Interviewer: The target is the CRISPR-associated endoribonuclease Cas2 from a Thermoprotei archaeon: MLYLIIYDITEDKIRYRISQIIMDWGGERIQYSAFKIELEPEELNNLLLKLKTIIGHTRGRITAVPICAKDLEKIITLINNYNLPRKDIIL

The starting binder is a nanobody, numbered sequentially rather than by an antibody scheme: QVQLVESGGGLVQAGGSLRLSCAASGSISSKNNMGWYRQAPGKQRELVAAIGPRGGTGYADSVKGRFTISRDNAKNTVYLQMNSLKPGDTAVYYCNLFRFSPLRREEYWGQGTQVTVSS

Modelled complex:
Amino acid sequence: MLYLIIYDITEDKIRYRISQIIMDWGGERIQYSAFKIELEPEELNNLLLKLKTIIGHTRGRITAVPICAKDLEKIITLINNYNLPRKDIIL
Amino acid sequence: QVQLVESGGGLVQAGGSLRLSCAASGSISSKNNMGWYRQAPGKQRELVAAIGPRGGTGYADSVKGRFTISRDNAKNTVYLQMNSLKPGDTAVYYCNLFRFSPLRREEYWGQGTQVTVSS
């Protein structure tokens, strides 16, 4: 099942760790704090358990929205002077 | 309605081990997560470990490698094996049963069991 994962986490270090874990699980970034990911419902539950232990006392919110492939293709994005963060691999 | 009863707390020397148990009774969903929180005096309650209905786990950084969460679905019981205990692990440990749900926040708590780690 496809999910949009959207989060609002106040601490920068925790927010960065959240993004790394989502990417490690196969998430594809669509905005700074938004990813799309294909997971079974049990896998999503497990991801959320891991994220909950990392958030700890930090104020924040994570929302996972199931979305079908047809509706995902219909997502409309307005982009204005905005670039997604890139992996900086210095080799 | 769900009731949670913790057991297995006590006094232990640093480096020792304890096993906490939490038995859940009542109307328990097959989709429930179970977890252990702890609260030391003057501190906020923190999630220590959690386990999903099919065995996926999460751990706080401070306990990774020392604590192991497990569950017995037939008994609706969650366990926390605590090894290599440190004085900083001293707290009241609470069992929790919860679901991730956008429409209903269903969450139940036990009364807690004291764990004291002496140096």
């Amino acid at each position: 099942m496809l999910y949009l994962i959207i989060y609002d986490i106040t601490e920068d270090k925790i927010r960065y760790r959240i993004s790394q874990i989502i990417m490690d699980w196969g998430g594809e970034r669509i905005q700074y704090s938004a990813f799309k990911i294909e997971l079974e419902p049990e896998e999503l539950n497990n991801l959320l358990l891991k994220l909950k232990t990392i958030i700890g006392h930090t104020r924040g919110r994570i929302t996972a929205v199931p979305i079908c492939a047809k509706d995902l293709e219909k997502i409309i994005t307005l982009i204005n002077n905005y670039n997604l963060p890139r992996k900086d691999i210095i080799l | 309605q769900v009731q949670l009863v913790e057991s297995g707390g006590g006094l232990v020397q640093a480096g020792g081990s304890l096993r906490l148990s939490c038995a859940a009774s009542g109307s328990i969903s097959s989709k429930n997560n179970m977890g252990w929180y702890r609260q030391a005096p003057g501190k906020q309650r923190e999630l220590v470990a959690a386990i999903g209905p099919r065995g996926g786990t999460g751990y706080a950084d401070s306990v990774k490698g020392r604590f192991t969460i497990s569950r017995d679905n037939a008994k609706n019981t969650v366990y926390l094996q605590m090894n290599s205990l440190k004085p900083g692990d001293t707290a009241v440990y609470y069992c929790n049963l919860f679901r991730f749900s956008p429409l209903r926040r269903e969450e139940y708590w036990g009364q807690g069991t004291q764990v004291t780690v002496s140096s």

Where does it sit?

Designer: On a mostly helical site made of target residues R17, W25, E42, N45, N46, L48, L49, K50, K52 and T53, plus H57 in a loop. All three of the nanobody's binding loops, the CDRs, take part, as does its framework. Every structure and change in binding here is predicted, not measured.

Interviewer: What happens with G52I+F98A+R105K, one swap in CDR2 and two in CDR3?

Designer: It ranks far worse than the start, and no reliable complex emerges. Binder F98 rests against target L49 and K52, while binder G52 only grazes the site and R105 has no lasting contact. Losing the ring may matter, as may crowding from isoleucine. The start remains the parent, the design each variant is built on.

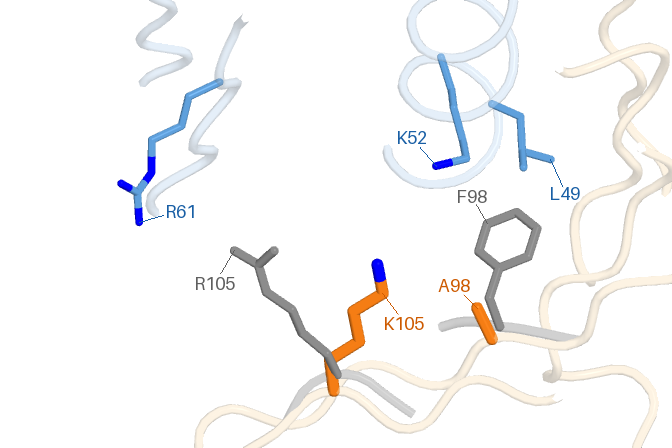
R105K and F98A overlaid on the parent's pose, with old side chains gray, new ones orange, and target L49, K52 and R61 blue. The close-ups each come from a single predicted structure, whose polar contacts are dashed; only those that persist from model to model count as bonds in the text.

Interviewer: And T57A, in CDR2?

Designer: It ranks about the same, so the parent stays. The backbone hydrogen bond between binder T57 and target K50 disappears, and alanine finds no steady partner, which suggests that bond contributes little.

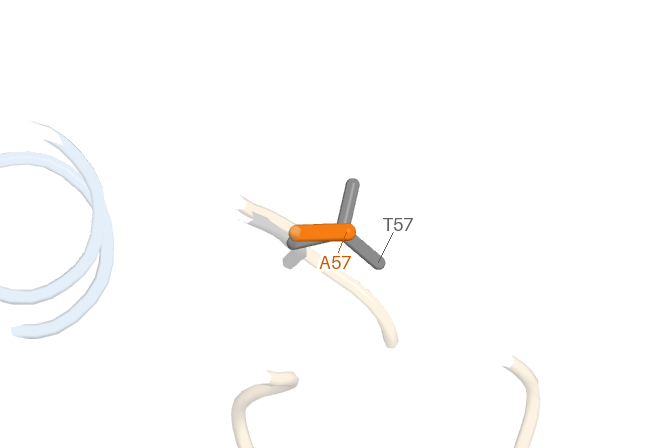
T57A, with no target residue near enough to draw.

Interviewer: What about G56F, next door?

Designer: This ranks better and becomes the parent. Glycine only brushes target N46 and L49, whereas phenylalanine packs against both, plus W25 and K50. Covering that partly hydrophobic patch probably outweighs the costs: binder T57 and Y59 lose backbone hydrogen bonds, and binder K64 now lies near the similarly charged target K50.

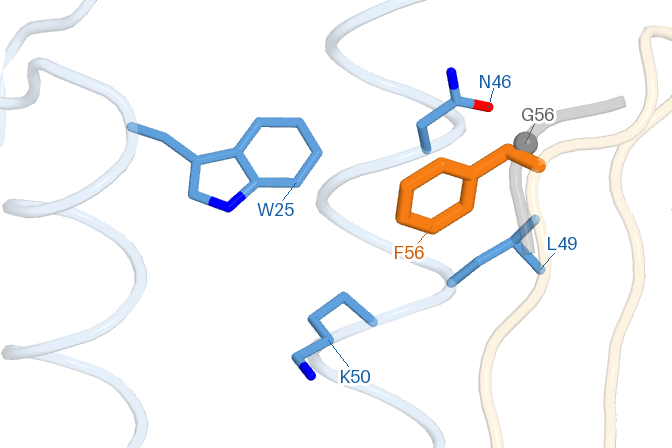
G56F with target W25, N46, L49 and K50.

Interviewer: How does G52F+Y59F+F100L fare?

Designer: It is predicted to impair binding severely, and has no dependable pose. In the parent, F100 in CDR3 lies against target N45, L48, L49 and K52, while the two CDR2 residues make only glancing contact. Leucine may cover that surface poorly, or a ring at binder position 52 may not fit.

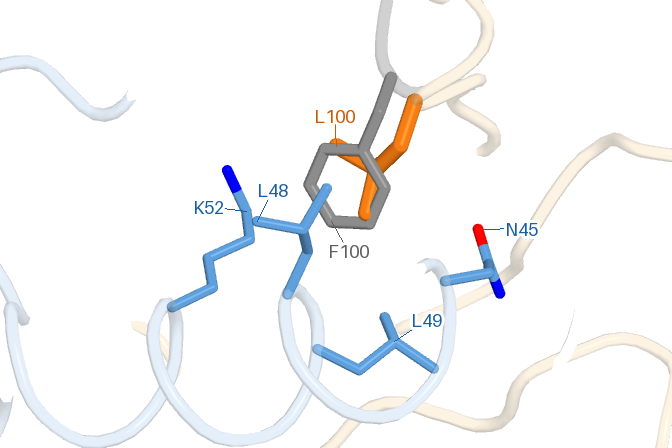
F100L overlaid on the parent's pose, with target N45, L48, L49 and K52.

Interviewer: And P53Q+R54N+F100Y?

Designer: That variant ranks far worse. In CDR2, N54 hydrogen-bonds to target E42 but cannot keep arginine's salt bridge, and Q53 loses proline's faint touch on target N45. Binder Y100 packs against target L48 and hydrogen-bonds to its backbone, but gives up N45, L49 and K52. The new hydrogen bonds seem a poor trade for a charge pair and broad packing.

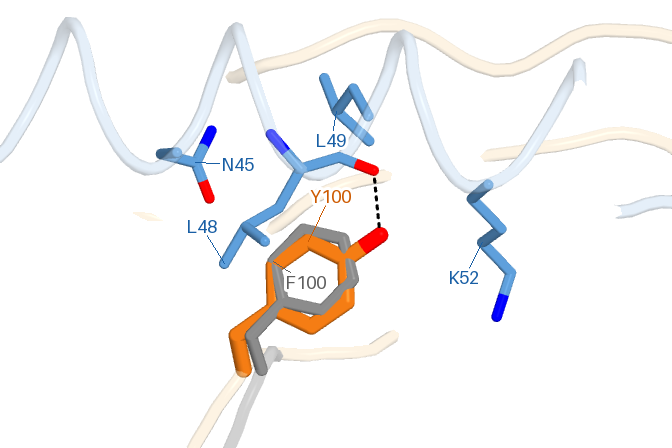
F100Y with target N45, L48, L49 and K52.

Interviewer: What if the combination is A50N+F56R+F100Y?

Designer: It also ranks far below the parent, with no trustworthy placement. Both well-packed phenylalanines become more polar, and so does A50, a CDR2 residue at the edge of target L49. That may suit the leucine's surroundings badly, though no single swap can be blamed.

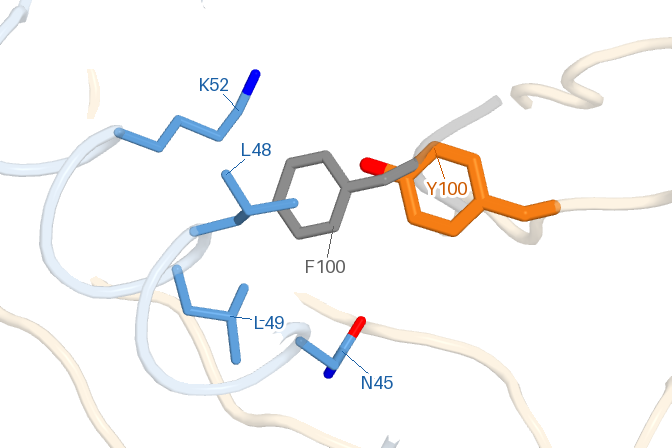
F100Y overlaid on the parent's pose, beside target N45, L48, L49 and K52.

Interviewer: What does F56K do alone?

Designer: It is predicted to impair binding greatly, leaving the pose uncertain. Lysine probably cannot replace the ring's flat contact with target W25 and L49, and it would bring positive charge close to target K50.

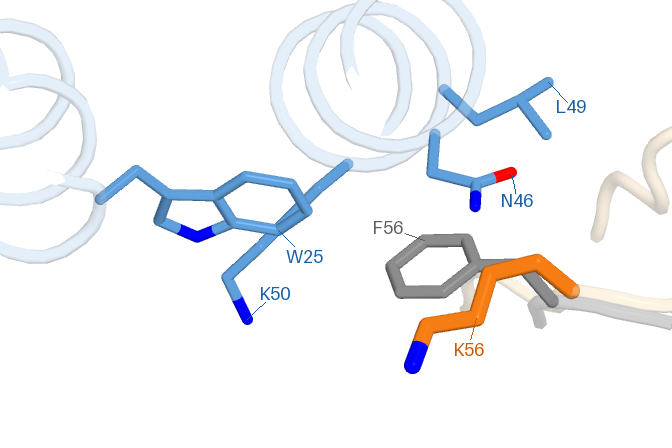
F56K with target W25, N46, L49 and K50.

Interviewer: And F100G alone?

Designer: This too ranks far worse, without a convincing complex. Glycine removes the entire side chain that spans target N45, L48, L49 and K52. Since nothing else changes, binder F100 looks like an anchor, although extra flexibility in CDR3 could add to the loss.

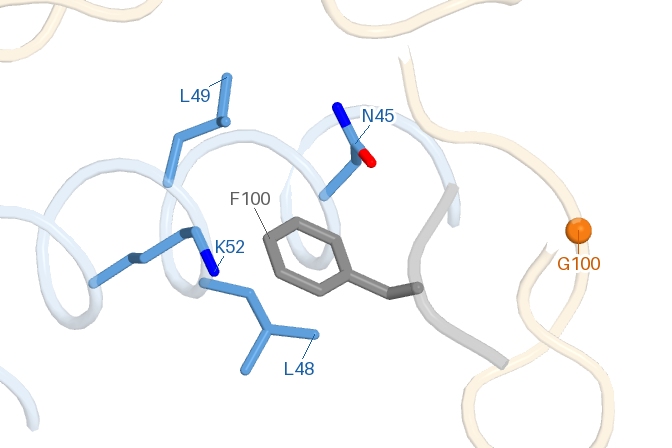
F100G overlaid on the parent's pose, with target N45, L48, L49 and K52.

Interviewer: How about G52A+L103Y+R104Y, across CDR2 and CDR3?

Designer: It is predicted to improve binding, and all three swaps carry forward. Binder A52 lightly touches target N46 as well as glycine's neighbours, N45 and L49. Neither the old nor the new residues at 103 and 104 hold a target contact. Meanwhile, target L49 gains packing from binder A50 and loses it from F98. A subtle reseating may help, but the contacts don't identify the swap responsible.

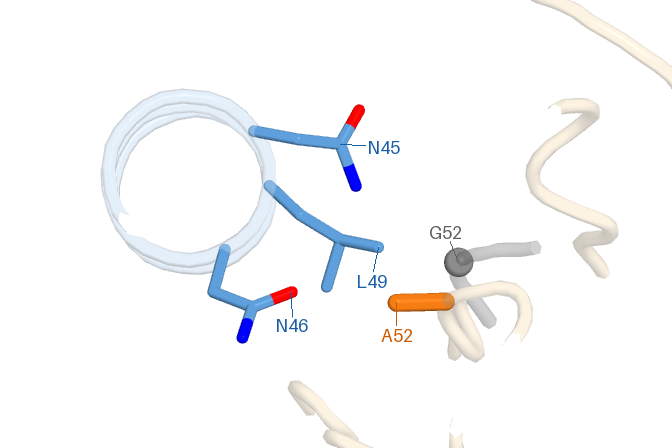
G52A with target N45, N46 and L49.

Interviewer: What comes of N33V+F56Q+G58T?

Designer: It ranks far worse than the new parent and cannot be placed reliably. N33, in CDR1, hydrogen-bonds to target N45 and leans on L49, and valine's side chain cannot make that bond. Glutamine removes the binder's ring at 56, while threonine adds bulk where G58 skims target L49 and T53. Any of these could hurt.

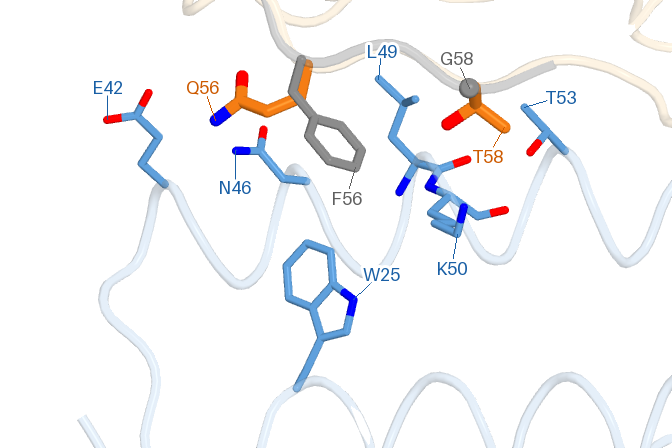
F56Q and G58T overlaid on the parent's pose, with target W25, E42, N46, L49, K50 and T53.

Interviewer: And N33L+G58D+F100H?

Designer: Binding is predicted to be heavily impaired, and no clear pose results. Leucine also lacks asparagine's hydrogen-bonding group, aspartate would put a charge beside target L49, and histidine offers a smaller, more polar ring than binder F100. Their effects can't be separated.

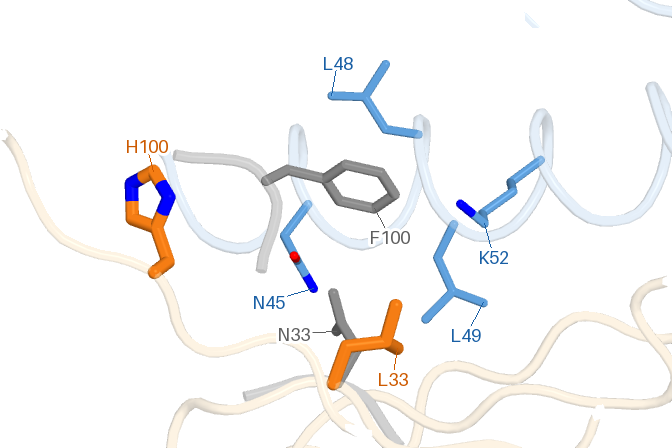
F100H and N33L overlaid on the parent's pose, with target N45, L48, L49 and K52.

Interviewer: What about S101L+R105I+E107N, all in CDR3?

Designer: This variant ranks better and takes over as parent. None of the three old residues has a steady target contact, and of the new ones only I105 grazes target K52. Binder F98 regains its packing against target L49. Removing arginine near a target lysine might help, or the loop might settle differently, but the contacts leave the gain largely unexplained.

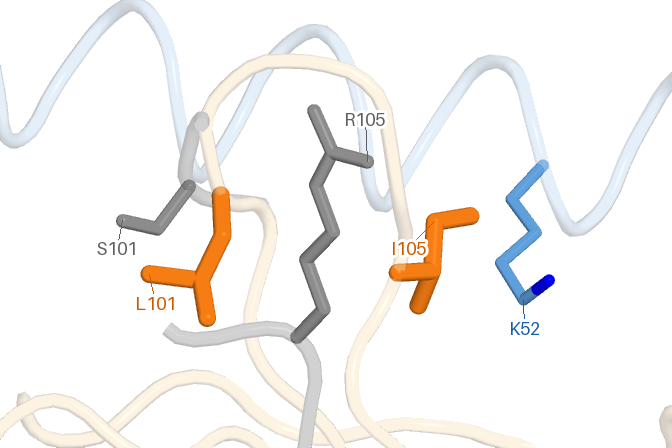
R105I and S101L near target K52, with the old binder overlaid on the new pose.

Interviewer: How does A50H+F98L+F100V compare?

Designer: It ranks far worse, with no credible docked arrangement. All three parent residues press against target L49. Histidine may be too large for alanine's space, while leucine and valine probably cover less of the helix than the two CDR3 rings do.

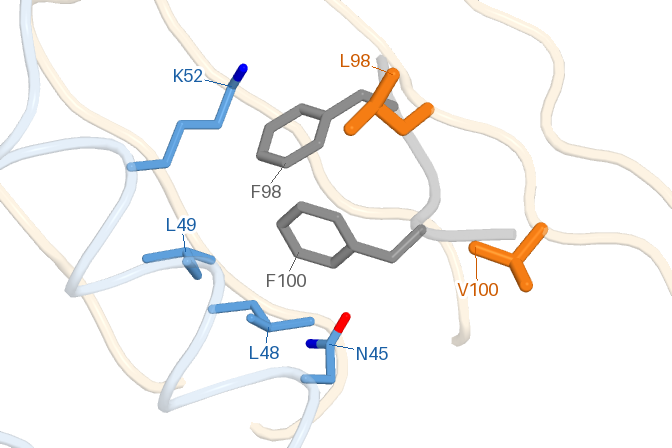
F100V and F98L overlaid on the parent's pose, with target N45, L48, L49 and K52.

Interviewer: And F56D+T57Y+I105F?

Designer: It is predicted to impair binding sharply. Binder D56 packs against and hydrogen-bonds to target N46, but loses the ring's contacts with W25, L49 and K50. Binder Y57 gains a backbone hydrogen bond with target K50, and F105 packs against target K52. However, F98 lets go of target L49, and F100 of target N45. The lost packing appears to outweigh the additions, even with binder K64 no longer near target K50.

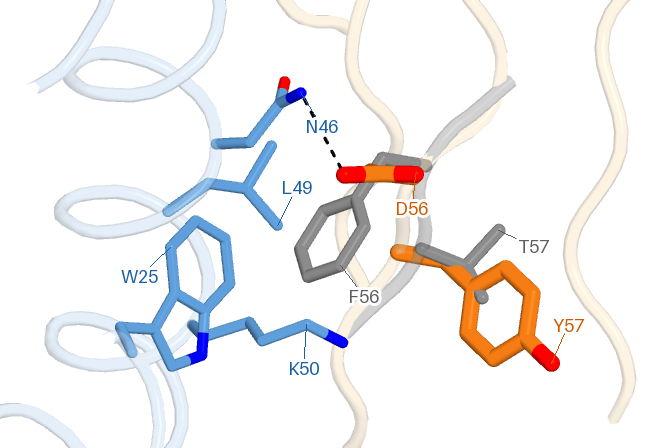
F56D and T57Y with target W25, N46, L49 and K50.

Interviewer: What does N33S+A50S+F98Y do, with one swap in each CDR?

Designer: It ranks far below the parent, and its position on the target is unresolved. Each swap puts a hydroxyl on a residue that packs against target L49, and burying hydroxyls without partners is usually costly. Serine at 33 may also be too short to reach target N45.

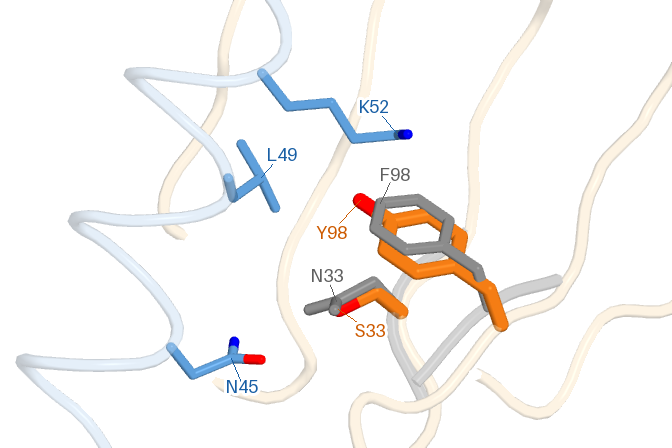
N33S and F98Y overlaid on the parent's pose, with target N45, L49 and K52.

Interviewer: What about A52N+T57W+F100N?

Designer: The prediction is greatly impaired binding, with no reliable pose. Two lightly touching CDR2 residues grow, while binder F100 becomes a small amide. Given F100G, losing the ring is a plausible cause, though crowding in CDR2 may contribute.

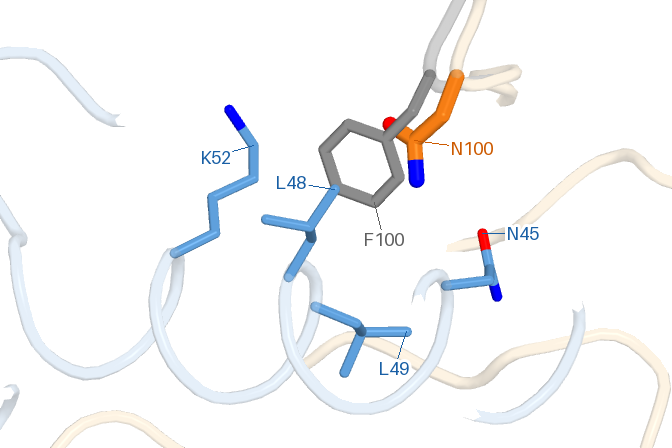
F100N overlaid on the parent's pose, with target N45, L48, L49 and K52.

Interviewer: And Y59S+F98S+F100L?

Designer: It ranks far worse and yields no dependable complex. Binder Y59 only brushes target T53, so the likelier cause is removing both CDR3 rings from target L49 and K52, though the swaps aren't isolated.

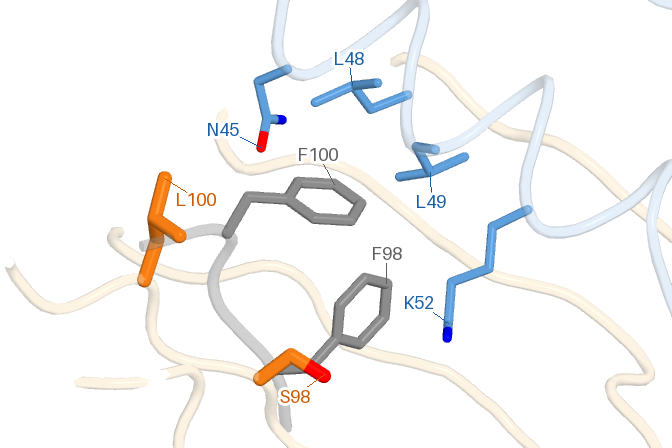
F100L and F98S overlaid on the parent's pose, with target N45, L48, L49 and K52.

Interviewer: Which design is best overall?

Designer: The one carrying G52A+G56F+S101L+L103Y+R104Y+R105I+E107N. It ranks far better than the start, and its interface is predicted with confidence. Its sequence is: QVQLVESGGGLVQAGGSLRLSCAASGSISSKNNMGWYRQAPGKQRELVAAIAPRGFTGYADSVKGRFTISRDNAKNTVYLQMNSLKPGDTAVYYCNLFRFLPYYIENYWGQGTQVTVSS

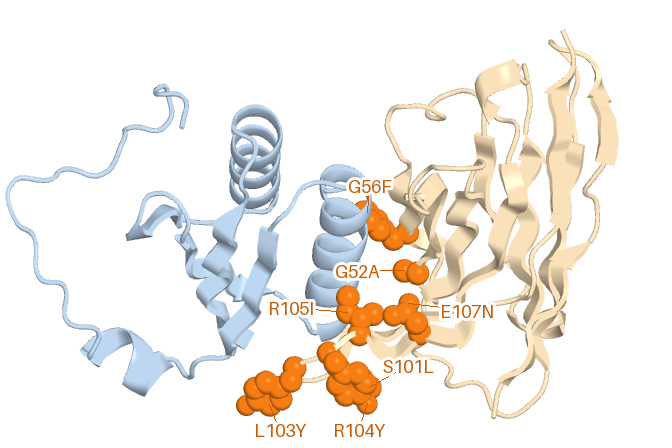
The whole final complex, with the target pale blue, the binder pale orange, and side chains that differ from the start as orange spheres.

Interviewer: So what does this target want from a binder?

Designer: The predictions favor hydrophobic cover around target L49. Single swaps best support phenylalanine at binder position 56, against target W25, N46, L49 and K50, and at 100, against target N45, L48, L49 and K52. They sit alongside binder F98, the small A50 and A52, and N33 with its hydrogen bond to target N45, though the evidence for these comes only from combined swaps.

Around that core, binder R54 and D61 form modelled salt bridges with target E42 and R17. In the framework, Y37 hydrogen-bonds to target K52, L47 lies against target K52 and T53, and Q44 and E46 meet target H57, but no variant tests the framework.

The predictions favor keeping the three phenylalanines and avoiding charge at binder position 56, smaller or more polar residues at 98 and 100, and bulk at 50 and 52. Where a variant gains hydrogen bonds while losing that aromatic packing, it still ranks far worse.